# Nanobody mutations at the surface of a DUF192 domain

The nanobody covered a patch of strands, flanked by loops and helical residues, on a DUF192 domain-containing protein from the Parcubacteria group. All structures and effects described here were computed, and none was measured.

Target sequence: MGGEVFVYDVADTYLLREQGLSGRDQLDPGSGMIFVFPKDDQYGFWMKDMRFSIDIIWLDSRYRIVDVKKDATPASYPEIFSPSQSARYVAEVRAGFFEERHLKIGDTLEILR

Starting nanobody: QVQLVESGGGLVQAGGSLRLSCAASGSINSVYLMGWYRQAPGKERELVAAISSGGSTYYADSVKGRFTISRDNAKNTVYLQMNSLKPEDTAVYYCNFWDIEGDEDLPYGIVYWGKGTPVTVSS

Folding the sequences together gives this model.
């Protein structure tokens, strides 16, 4: 079972979750953001005020990938992307990350700060 | 705990009309966005229309001028009036409600989905 390691920002408070990646012009290579939620739930995401495409990866409480939206574009707004299962963490990474790393549902994603 | 229930689907001839409804059961907070999605067999689910609590609307290009979304905030109900139906409108239609915990600037929120109502448009 595979895992990926990358360095990214952490959104683990309400204020940090509020900002997300909105307003940024681009994402540094190897960077991303992980949203840390206080409970498992159906967390939907949208591309409001985003300026570049991303992959959205939903993770359970054990960092296993339960769902993905590849290549979510800013033009998709107001489409809501949601997981098929409850999630505890959500990783927003540059578009293409999931496919380039040959990730699949059920893989464990290793998180570095 | 919160369930969304769609109604109004069915079989209709091309050129006909249907009106879909979707209502929440159970306790639900202030819903910012209500939407209709559809999924034809073998295709990905696509956004058809959405309406904000303030009444702003969105329509996919394929349905503009034919479909009208509306909502009744007091009843937590969203409607989709579908006119001039075409065979390519055949799909299972799903509603959703987006609860952003009262902050419409958040990139995330709690989403509720209906179970879907099938619509078949015969040629």
């Amino acid at each position: 079972m595979g895992g990926e390691v990358f360095v990214y920002d952490v959104a683990d408070t309400y204020l940090l979750r509020e900002q997300g990646l909105s307003g940024r012009d681009q994402l540094d290579p190897g960077s991303g953001m992980i949203f840390v939620f206080p409970k498992d739930d159906q967390y939907g995401f949208w591309m409001k005020d985003m300026r570049f495409s991303i992959d959205i990866i939903w993770l359970d409480s054990r960092y296993r990938i339960v769902d993905v939206k590849k290549d979510a574009t800013p033009a998709s707004y107001p489409e809501i992307f949601s997981p098929s299962q409850s999630a505890r963490y959500v990783a927003e990474v540059r578009a293409g990350f999931f496919e380039e790393r040959h990730l699949k549902i059920g893989d464990t994603l290793e998180i570095l700060r | 705990q919160v369930q969304l229930v769609e109604s109004g689907g069915g079989l209709v001839q091309a050129g006909g009309s249907l009106r879909l409804s979707c209502a929440a059961s159970g306790s639900i907070n202030s819903v910012y966005l209500m939407g209709w999605y559809r999924q034809a067999p073998g295709k990905e689910r696509e956004l058809v229309a959405a309406i904000s609590s303030g009444g702003s609307t969105y329509y996919a290009d394929s349905v503009k001028g034919r479909f009208t979304i509306s909502r009744d905030n007091a009843k937590n109900t969203v409607y989709l009036q579908m006119n001039s139906l075409k065979p390519e409108d055949t799909a299972v239609y799903y509603c959703n409600f987006w609860d952003i915990e009262g902050d419409e600037d958040l990139p995330y929120g709690i989403v509720y989905w209906g179970k879907g109502t099938p619509v078949t448009v015969s040629s």

Residues are numbered sequentially along each chain, without an antibody numbering scheme. The binder's CDR3 loop ran along target residues Gln42 to Trp46 and reached Arg17 and Glu18, while CDR1, CDR2 and the framework met the target around Pro78 and Ile80. Each round mutated the binder and compared it with the template, the best design so far.

## 1. Positions 58 and 108

Leucine was put in place of both Tyr58, which rested on target Pro78 from CDR2, and Tyr108 in CDR3, which hydrogen-bonded to target Arg17 and packed against Arg17, Phe35, Phe37 and Phe45. In our computational screen, the pair was predicted to weaken binding greatly. No reliable pose emerged to explain the loss.

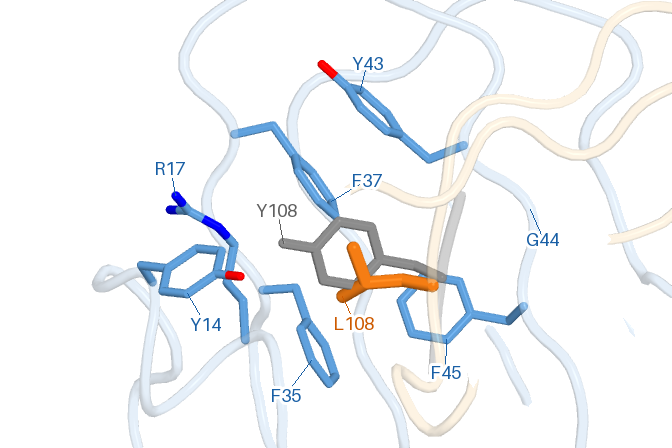
Leucine in place of Tyr108 near target Arg17, Phe35, Phe37 and Phe45, with the old side chain gray, the new one orange and the target blue. Dashes in these pictures mark polar contacts in a single prediction; the text counts only contacts that most of the models share.

## 2. Positions 107 and 109

Isoleucine went in place of Pro107 and valine in place of Gly109. These CDR3 residues had formed backbone hydrogen bonds with target Trp46 and Gly44, respectively, and the proline also touched target Glu18 and Phe35. Modelled binding appeared severely impaired. The pose was uncertain, but replacing rigid proline and flexible glycine may have distorted the loop.

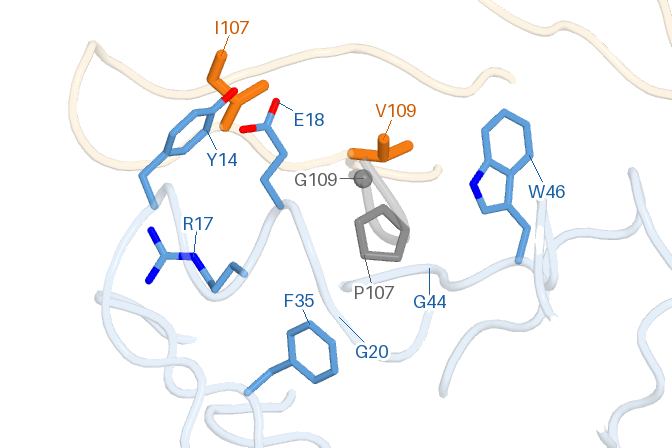
Isoleucine at 107 and valine at 109, laid onto the earlier pose near target Glu18, Phe35, Gly44 and Trp46.

## 3. Position 108

Leucine in place of Tyr108 was tested alone, removing the ring that lay against target Arg17 and the phenylalanine cluster. The prediction was a probable impairment. Of those partners, leucine kept only Phe37, suggesting that it filled the site poorly. The loss was milder than in round 1, so the mutation at 58 probably contributed there.

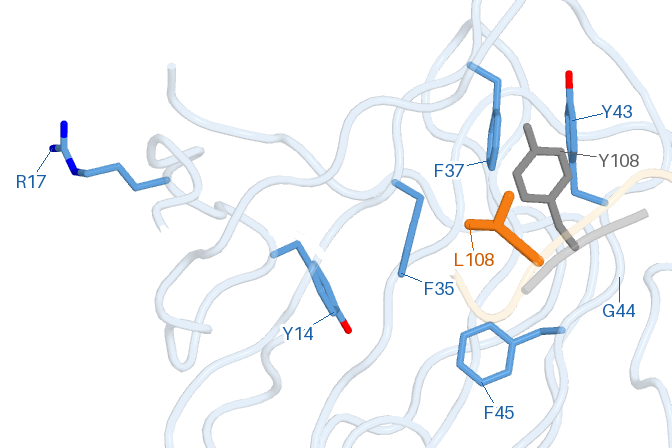
Leucine in place of Tyr108 beside target Arg17, Phe35, Phe37 and Phe45.

## 4. Position 108

Phenylalanine in place of Tyr108 removed only the hydroxyl, the group suited to hydrogen bonding with target Arg17. The computed binding call was no change, and tyrosine stayed. Phenylalanine lost the bond but preserved the packing, implying that the ring mattered more than the hydroxyl.

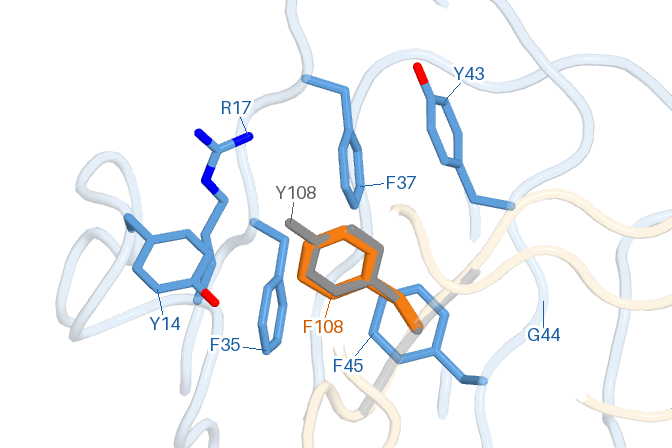
Phenylalanine in place of Tyr108 beside target Arg17, Phe35, Phe37 and Phe45.

## 5. Position 100

Threonine was put in place of Ile100, a CDR3 residue without a stable target contact. The mutation was predicted to strengthen binding, and this variant became the template. Threonine made no lasting contact either, leaving the gain unexplained, though a smaller, more polar residue might have suited the loop's shape.

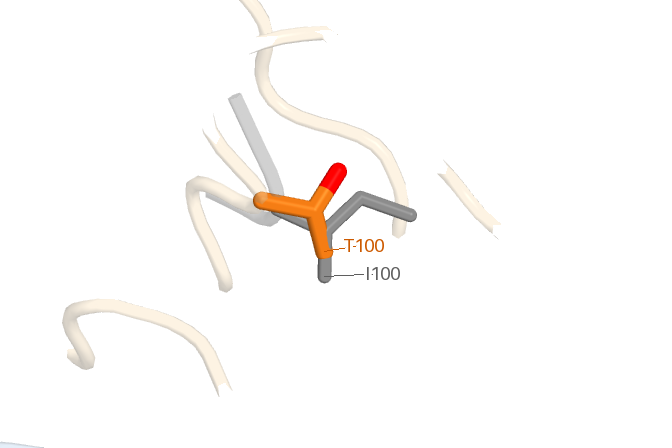
Threonine in place of Ile100, with no target residue near enough to be drawn.

## 6. Positions 108 and 110

Lysine went in place of Tyr108, at the target's phenylalanine cluster, and asparagine in place of Ile110, which lay against target Asp41 and Tyr43. Together they appeared to impair modelled binding sharply. Lysine only grazed target Tyr14 and Tyr43. Asparagine bonded to the target Gln42 backbone but left Tyr43, and binder residues 104 and 106 lost backbone bonds. Polar groups probably substituted poorly for hydrophobic packing.

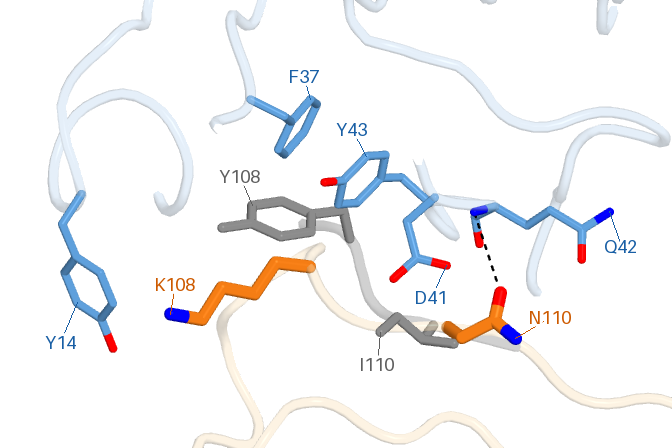
Lysine at 108 and asparagine at 110 near target Tyr14, Asp41, Gln42 and Tyr43, with the old binder laid onto the new pose.

## 7. Position 105

Asparagine in place of Asp105 neutralized a CDR3 residue that formed a salt bridge with target Lys48 but also sat against the like-charged target Glu18. The computed result was a probable wash, and aspartate stayed. Asparagine scarcely reached either partner, so lost attraction and relieved repulsion may have cancelled.

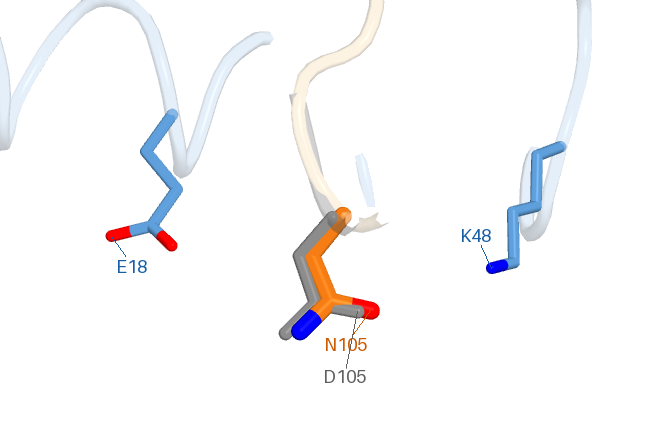
Asparagine in place of Asp105 near target Glu18 and Lys48.

## 8. Position 33

Tryptophan was put in place of Leu33, a CDR1 residue touching target Trp46 and Ile80 in the template. The predicted binding call was no change, and leucine stayed. The larger ring kept Trp46 and exchanged Ile80 for Pro78, apparently an even trade of hydrophobic contacts.

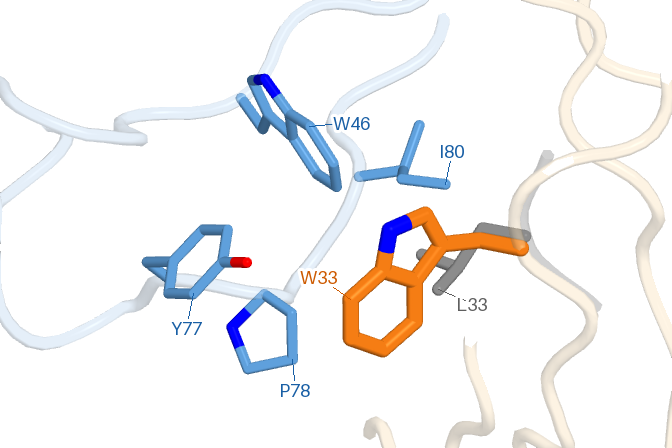
Tryptophan in place of Leu33 near target Trp46, Pro78 and Ile80.

## 9. Position 109

Threonine in place of Gly109 added a side chain where the binder's backbone paired with target Gly44. It was predicted to weaken binding greatly. The backbone bond survived, but binder Leu33 lost target Ile80 and binder Val111 lost its packing on target Gln42. A side chain here probably crowded the closely paired chains.

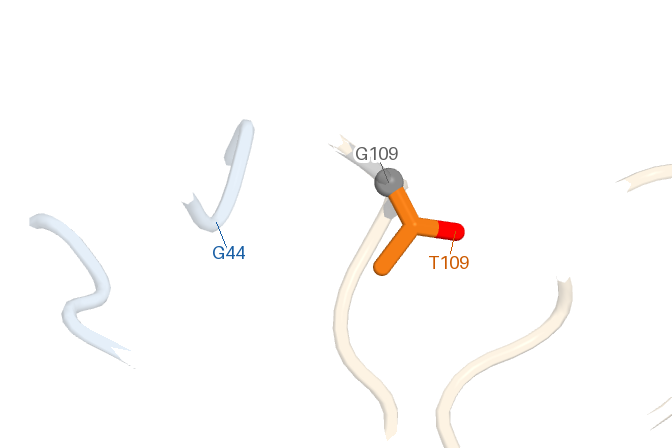
Threonine in place of Gly109 opposite target Gly44.

## 10. Positions 32 and 105

Tryptophan went in place of Tyr32, which met target Trp46 from CDR1, and phenylalanine in place of Asp105, the salt-bridge partner of target Lys48. The pair appeared to impair predicted binding. Tryptophan kept the Trp46 contact, while phenylalanine merely brushed target Glu18. A hydrophobic ring may have suited those charged surroundings poorly, although neither mutation was isolated.

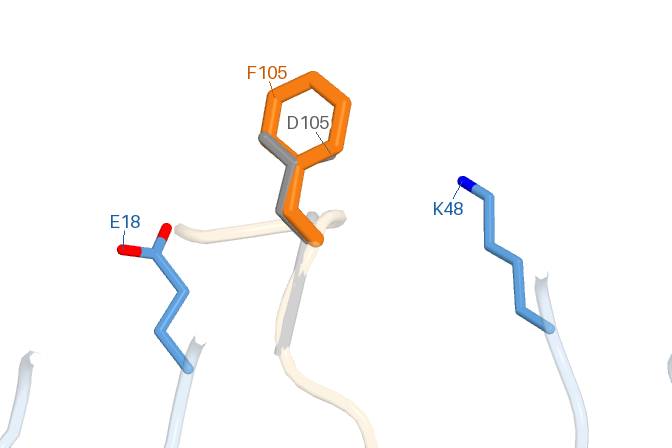
Phenylalanine in place of Asp105 near target Glu18 and Lys48.

## 11. Positions 98 and 109

Phenylalanine was put in place of Trp98 in CDR3, which covered target Gly44, Phe45, Trp46 and Ile80, and lysine in place of Gly109, opposite target Gly44. A large impairment was the probable result in the model. Phenylalanine lost Phe45. Lysine kept the backbone bond and reached Trp46, but binder Asp103 and Glu104 lost hydrogen bonds. Given round 9, losing glycine could have been sufficient.

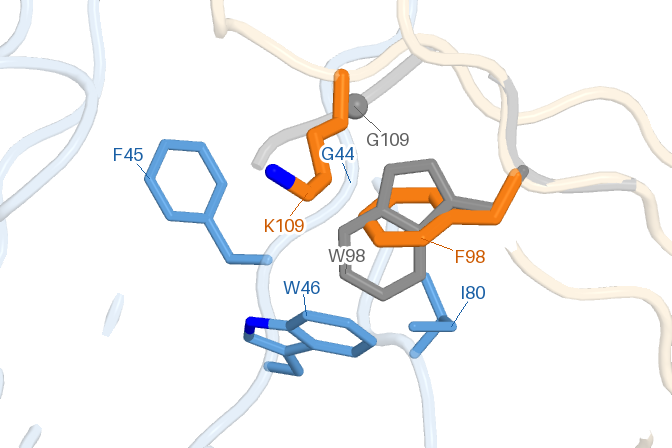
Phenylalanine at 98 and lysine at 109 near target Gly44, Phe45, Trp46 and Ile80.

## 12. Positions 108 and 109

Serine in place of Tyr108 and lysine in place of Gly109 altered the residues facing the target's phenylalanine cluster and Gly44. The computed binding call was a large loss. No dependable pose was found, plausibly because the pair both emptied the aromatic site and crowded the backbone pairing.

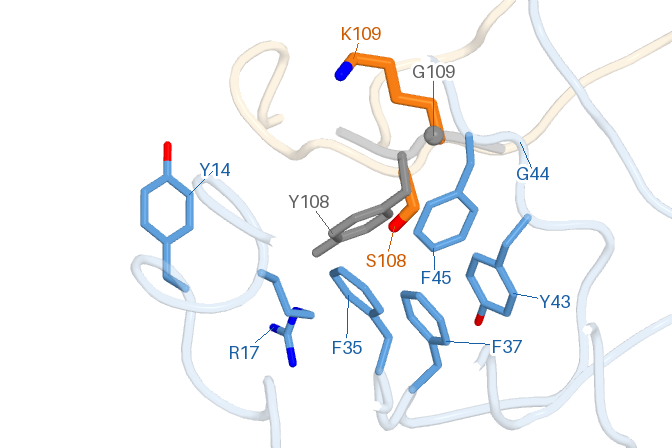
Serine at 108 and lysine at 109 near target Arg17, Phe35, Phe37, Gly44 and Phe45.

## 13. Positions 58 and 106

Threonine went in place of Tyr58, on target Pro78, and valine in place of Leu106, which touched target Tyr14 and Glu18 and bonded through its backbone to target Trp46. The pair was predicted to weaken binding. Only the Tyr14 contact disappeared. Threonine may have covered Pro78 less fully, or valine's branching may have strained CDR3.

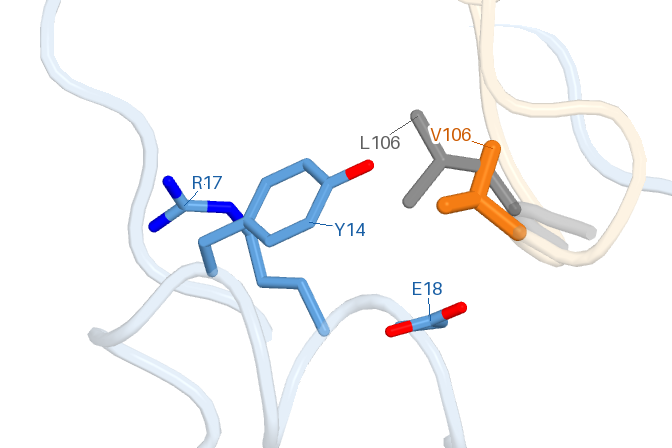
Valine in place of Leu106 near target Tyr14, Arg17 and Glu18.

## 14. Positions 98 and 106

Phenylalanine was put in place of Trp98, which spanned target Gly44 to Trp46 and Ile80, and serine in place of Leu106, beside target Tyr14 and Glu18. The pair appeared to improve modelled binding, and both mutations entered the template. Serine gave up Tyr14 but hydrogen-bonded to Glu18 and kept the backbone bond to Trp46. Phenylalanine lost Phe45, while binder Val111 gained target Gly44. A hydroxyl plausibly suited the acidic Glu18, but the credit could not be divided.

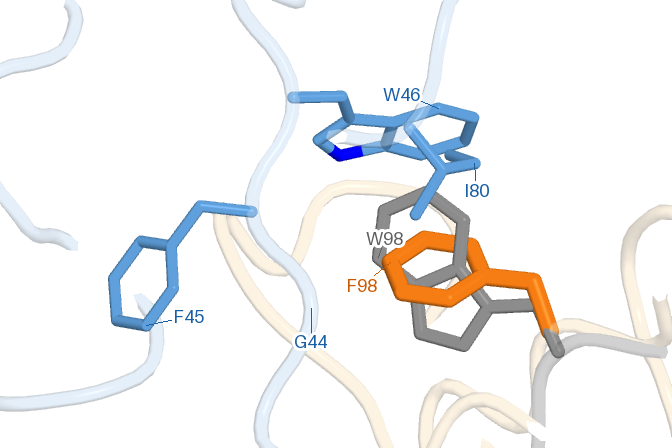
Phenylalanine in place of Trp98 near target Gly44, Phe45, Trp46 and Ile80.

## 15. Positions 96 and 110

Tryptophan went in place of Asn96, a CDR3 residue at the fringe of target Ile80, and asparagine in place of Ile110, on target Asp41 and Tyr43. The prediction was a probable, large impairment. Tryptophan packed against Ile80, but binder Leu33 lost that contact. Asparagine only skimmed Asp41, and binder Val111 lost its backbone bond to target Gln42. Added bulk or lost packing could have loosened this end of CDR3.

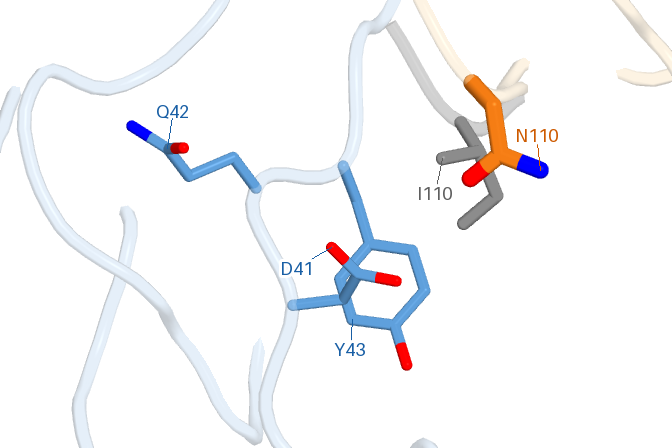
Asparagine in place of Ile110 near target Asp41, Gln42 and Tyr43.

## 16. Positions 98 and 106

Tyrosine was put in place of Phe98, which touched target Gly44, Trp46 and Ile80, and tryptophan in place of Ser106, which bonded to target Glu18. The computed binding call was a loss. Tyrosine added a hydrogen bond to the Gly44 backbone, but the bond to Glu18 vanished, as did binder Asp105's salt bridge with target Lys48. The bulky tryptophan may have displaced the neighboring loop residues.

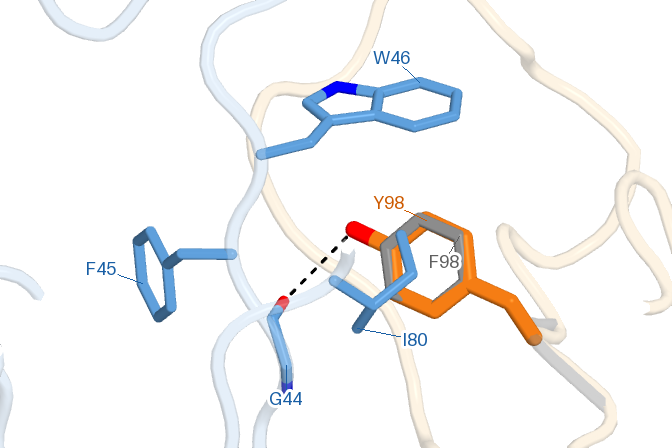
Tyrosine in place of Phe98 near target Gly44, Phe45, Trp46 and Ile80.

## 17. Positions 98 and 100

Tyrosine in place of Phe98, over target Gly44, Trp46 and Ile80, was combined with isoleucine in place of Thr100, which now grazed Trp46. The pair was predicted to weaken binding, even though tyrosine again bonded to Gly44 and isoleucine packed against Trp46. Undoing round 5 could have accounted for the loss, leaving tyrosine's own effect uncertain.

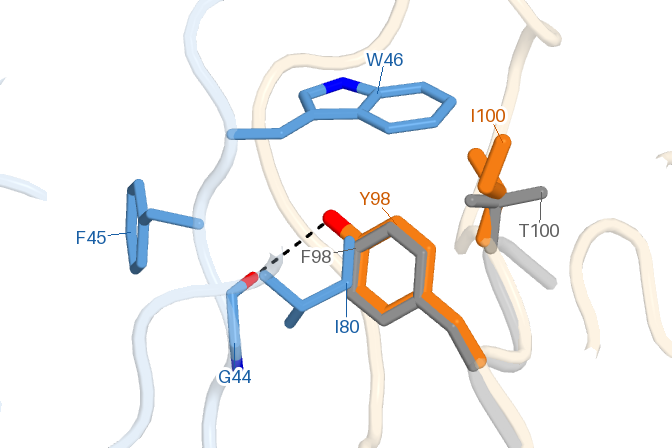
Tyrosine at 98 and isoleucine at 100 near target Gly44, Phe45, Trp46 and Ile80.

## 18. Positions 105 and 108

Tryptophan went in place of Asp105, which paired with target Lys48, and glutamine in place of Tyr108, at target Arg17 and the phenylalanine cluster. Modelled binding appeared heavily impaired. Tryptophan found no stable partner, and glutamine reached the phenylalanines but lost Arg17. An amide was probably a poor substitute for the ring.

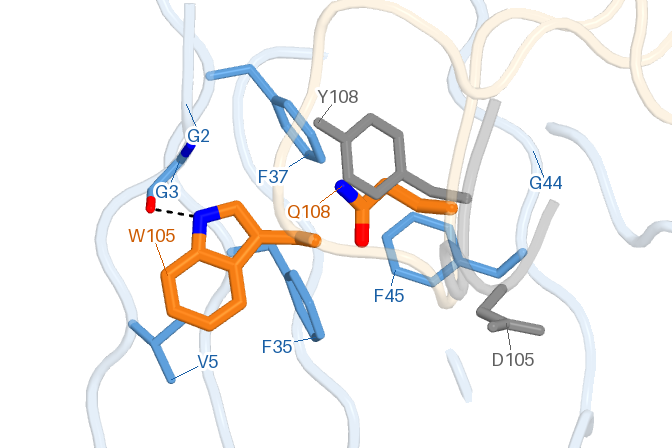
Glutamine at 108 and tryptophan at 105, shown with target residues including Phe35, Phe37 and Phe45.

## 19. Positions 98 and 107

Serine was put in place of Phe98, on target Gly44, Trp46 and Ile80, and tryptophan in place of Pro107, which nestled against target Arg17, Glu18 and Phe35. The model indicated a probable impairment. Serine retained only Trp46. Tryptophan kept the backbone bond to Trp46 but traded proline's packing partners for target Ser22. New binder contacts with target Tyr77 and Pro78 apparently did not compensate.

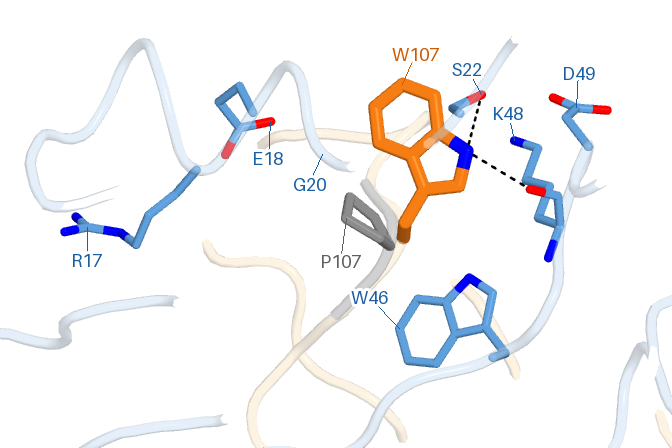
Tryptophan in place of Pro107 near target Arg17, Glu18, Ser22 and Trp46.

## The resulting design

The best design came from round 14 and carried phenylalanine in place of Trp98, threonine in place of Ile100 and serine in place of Leu106. Its interface was modelled with confidence, and it was predicted to bind far better than the starting nanobody.

Final nanobody: QVQLVESGGGLVQAGGSLRLSCAASGSINSVYLMGWYRQAPGKERELVAAISSGGSTYYADSVKGRFTISRDNAKNTVYLQMNSLKPEDTAVYYCNFFDTEGDEDSPYGIVYWGKGTPVTVSS

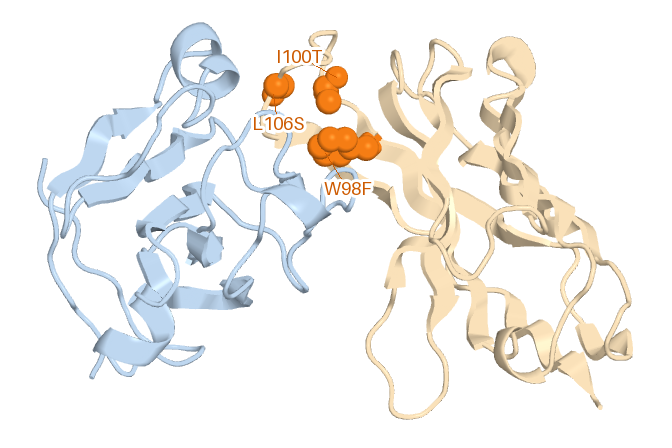
The final complex, with the target pale blue, the binder pale orange and the side chains that differ from the start as orange spheres.

## What the predictions favored

The predictions favored a CDR3 that paired its backbone with target Gln42, Gly44 and Trp46, with glycine at binder position 109 and an aromatic ring at 108. Either tyrosine or phenylalanine served against target Arg17, Phe35, Phe37 and Phe45. Threonine was preferred to isoleucine at 100, and phenylalanine at 98 over target Trp46 and Ile80 worked in combination with serine at 106 beside target Glu18.

Binder Pro107, Ile110 and Tyr58 seemed worth retaining, although they were only replaced in double mutants. Position 33 tolerated tryptophan, and position 105 tolerated asparagine despite losing its salt bridge. The predictions most clearly disfavored a side chain at 109 and a nonaromatic residue at 108, and no variant that added a bulky ring at 105, 106 or 107 improved on its template.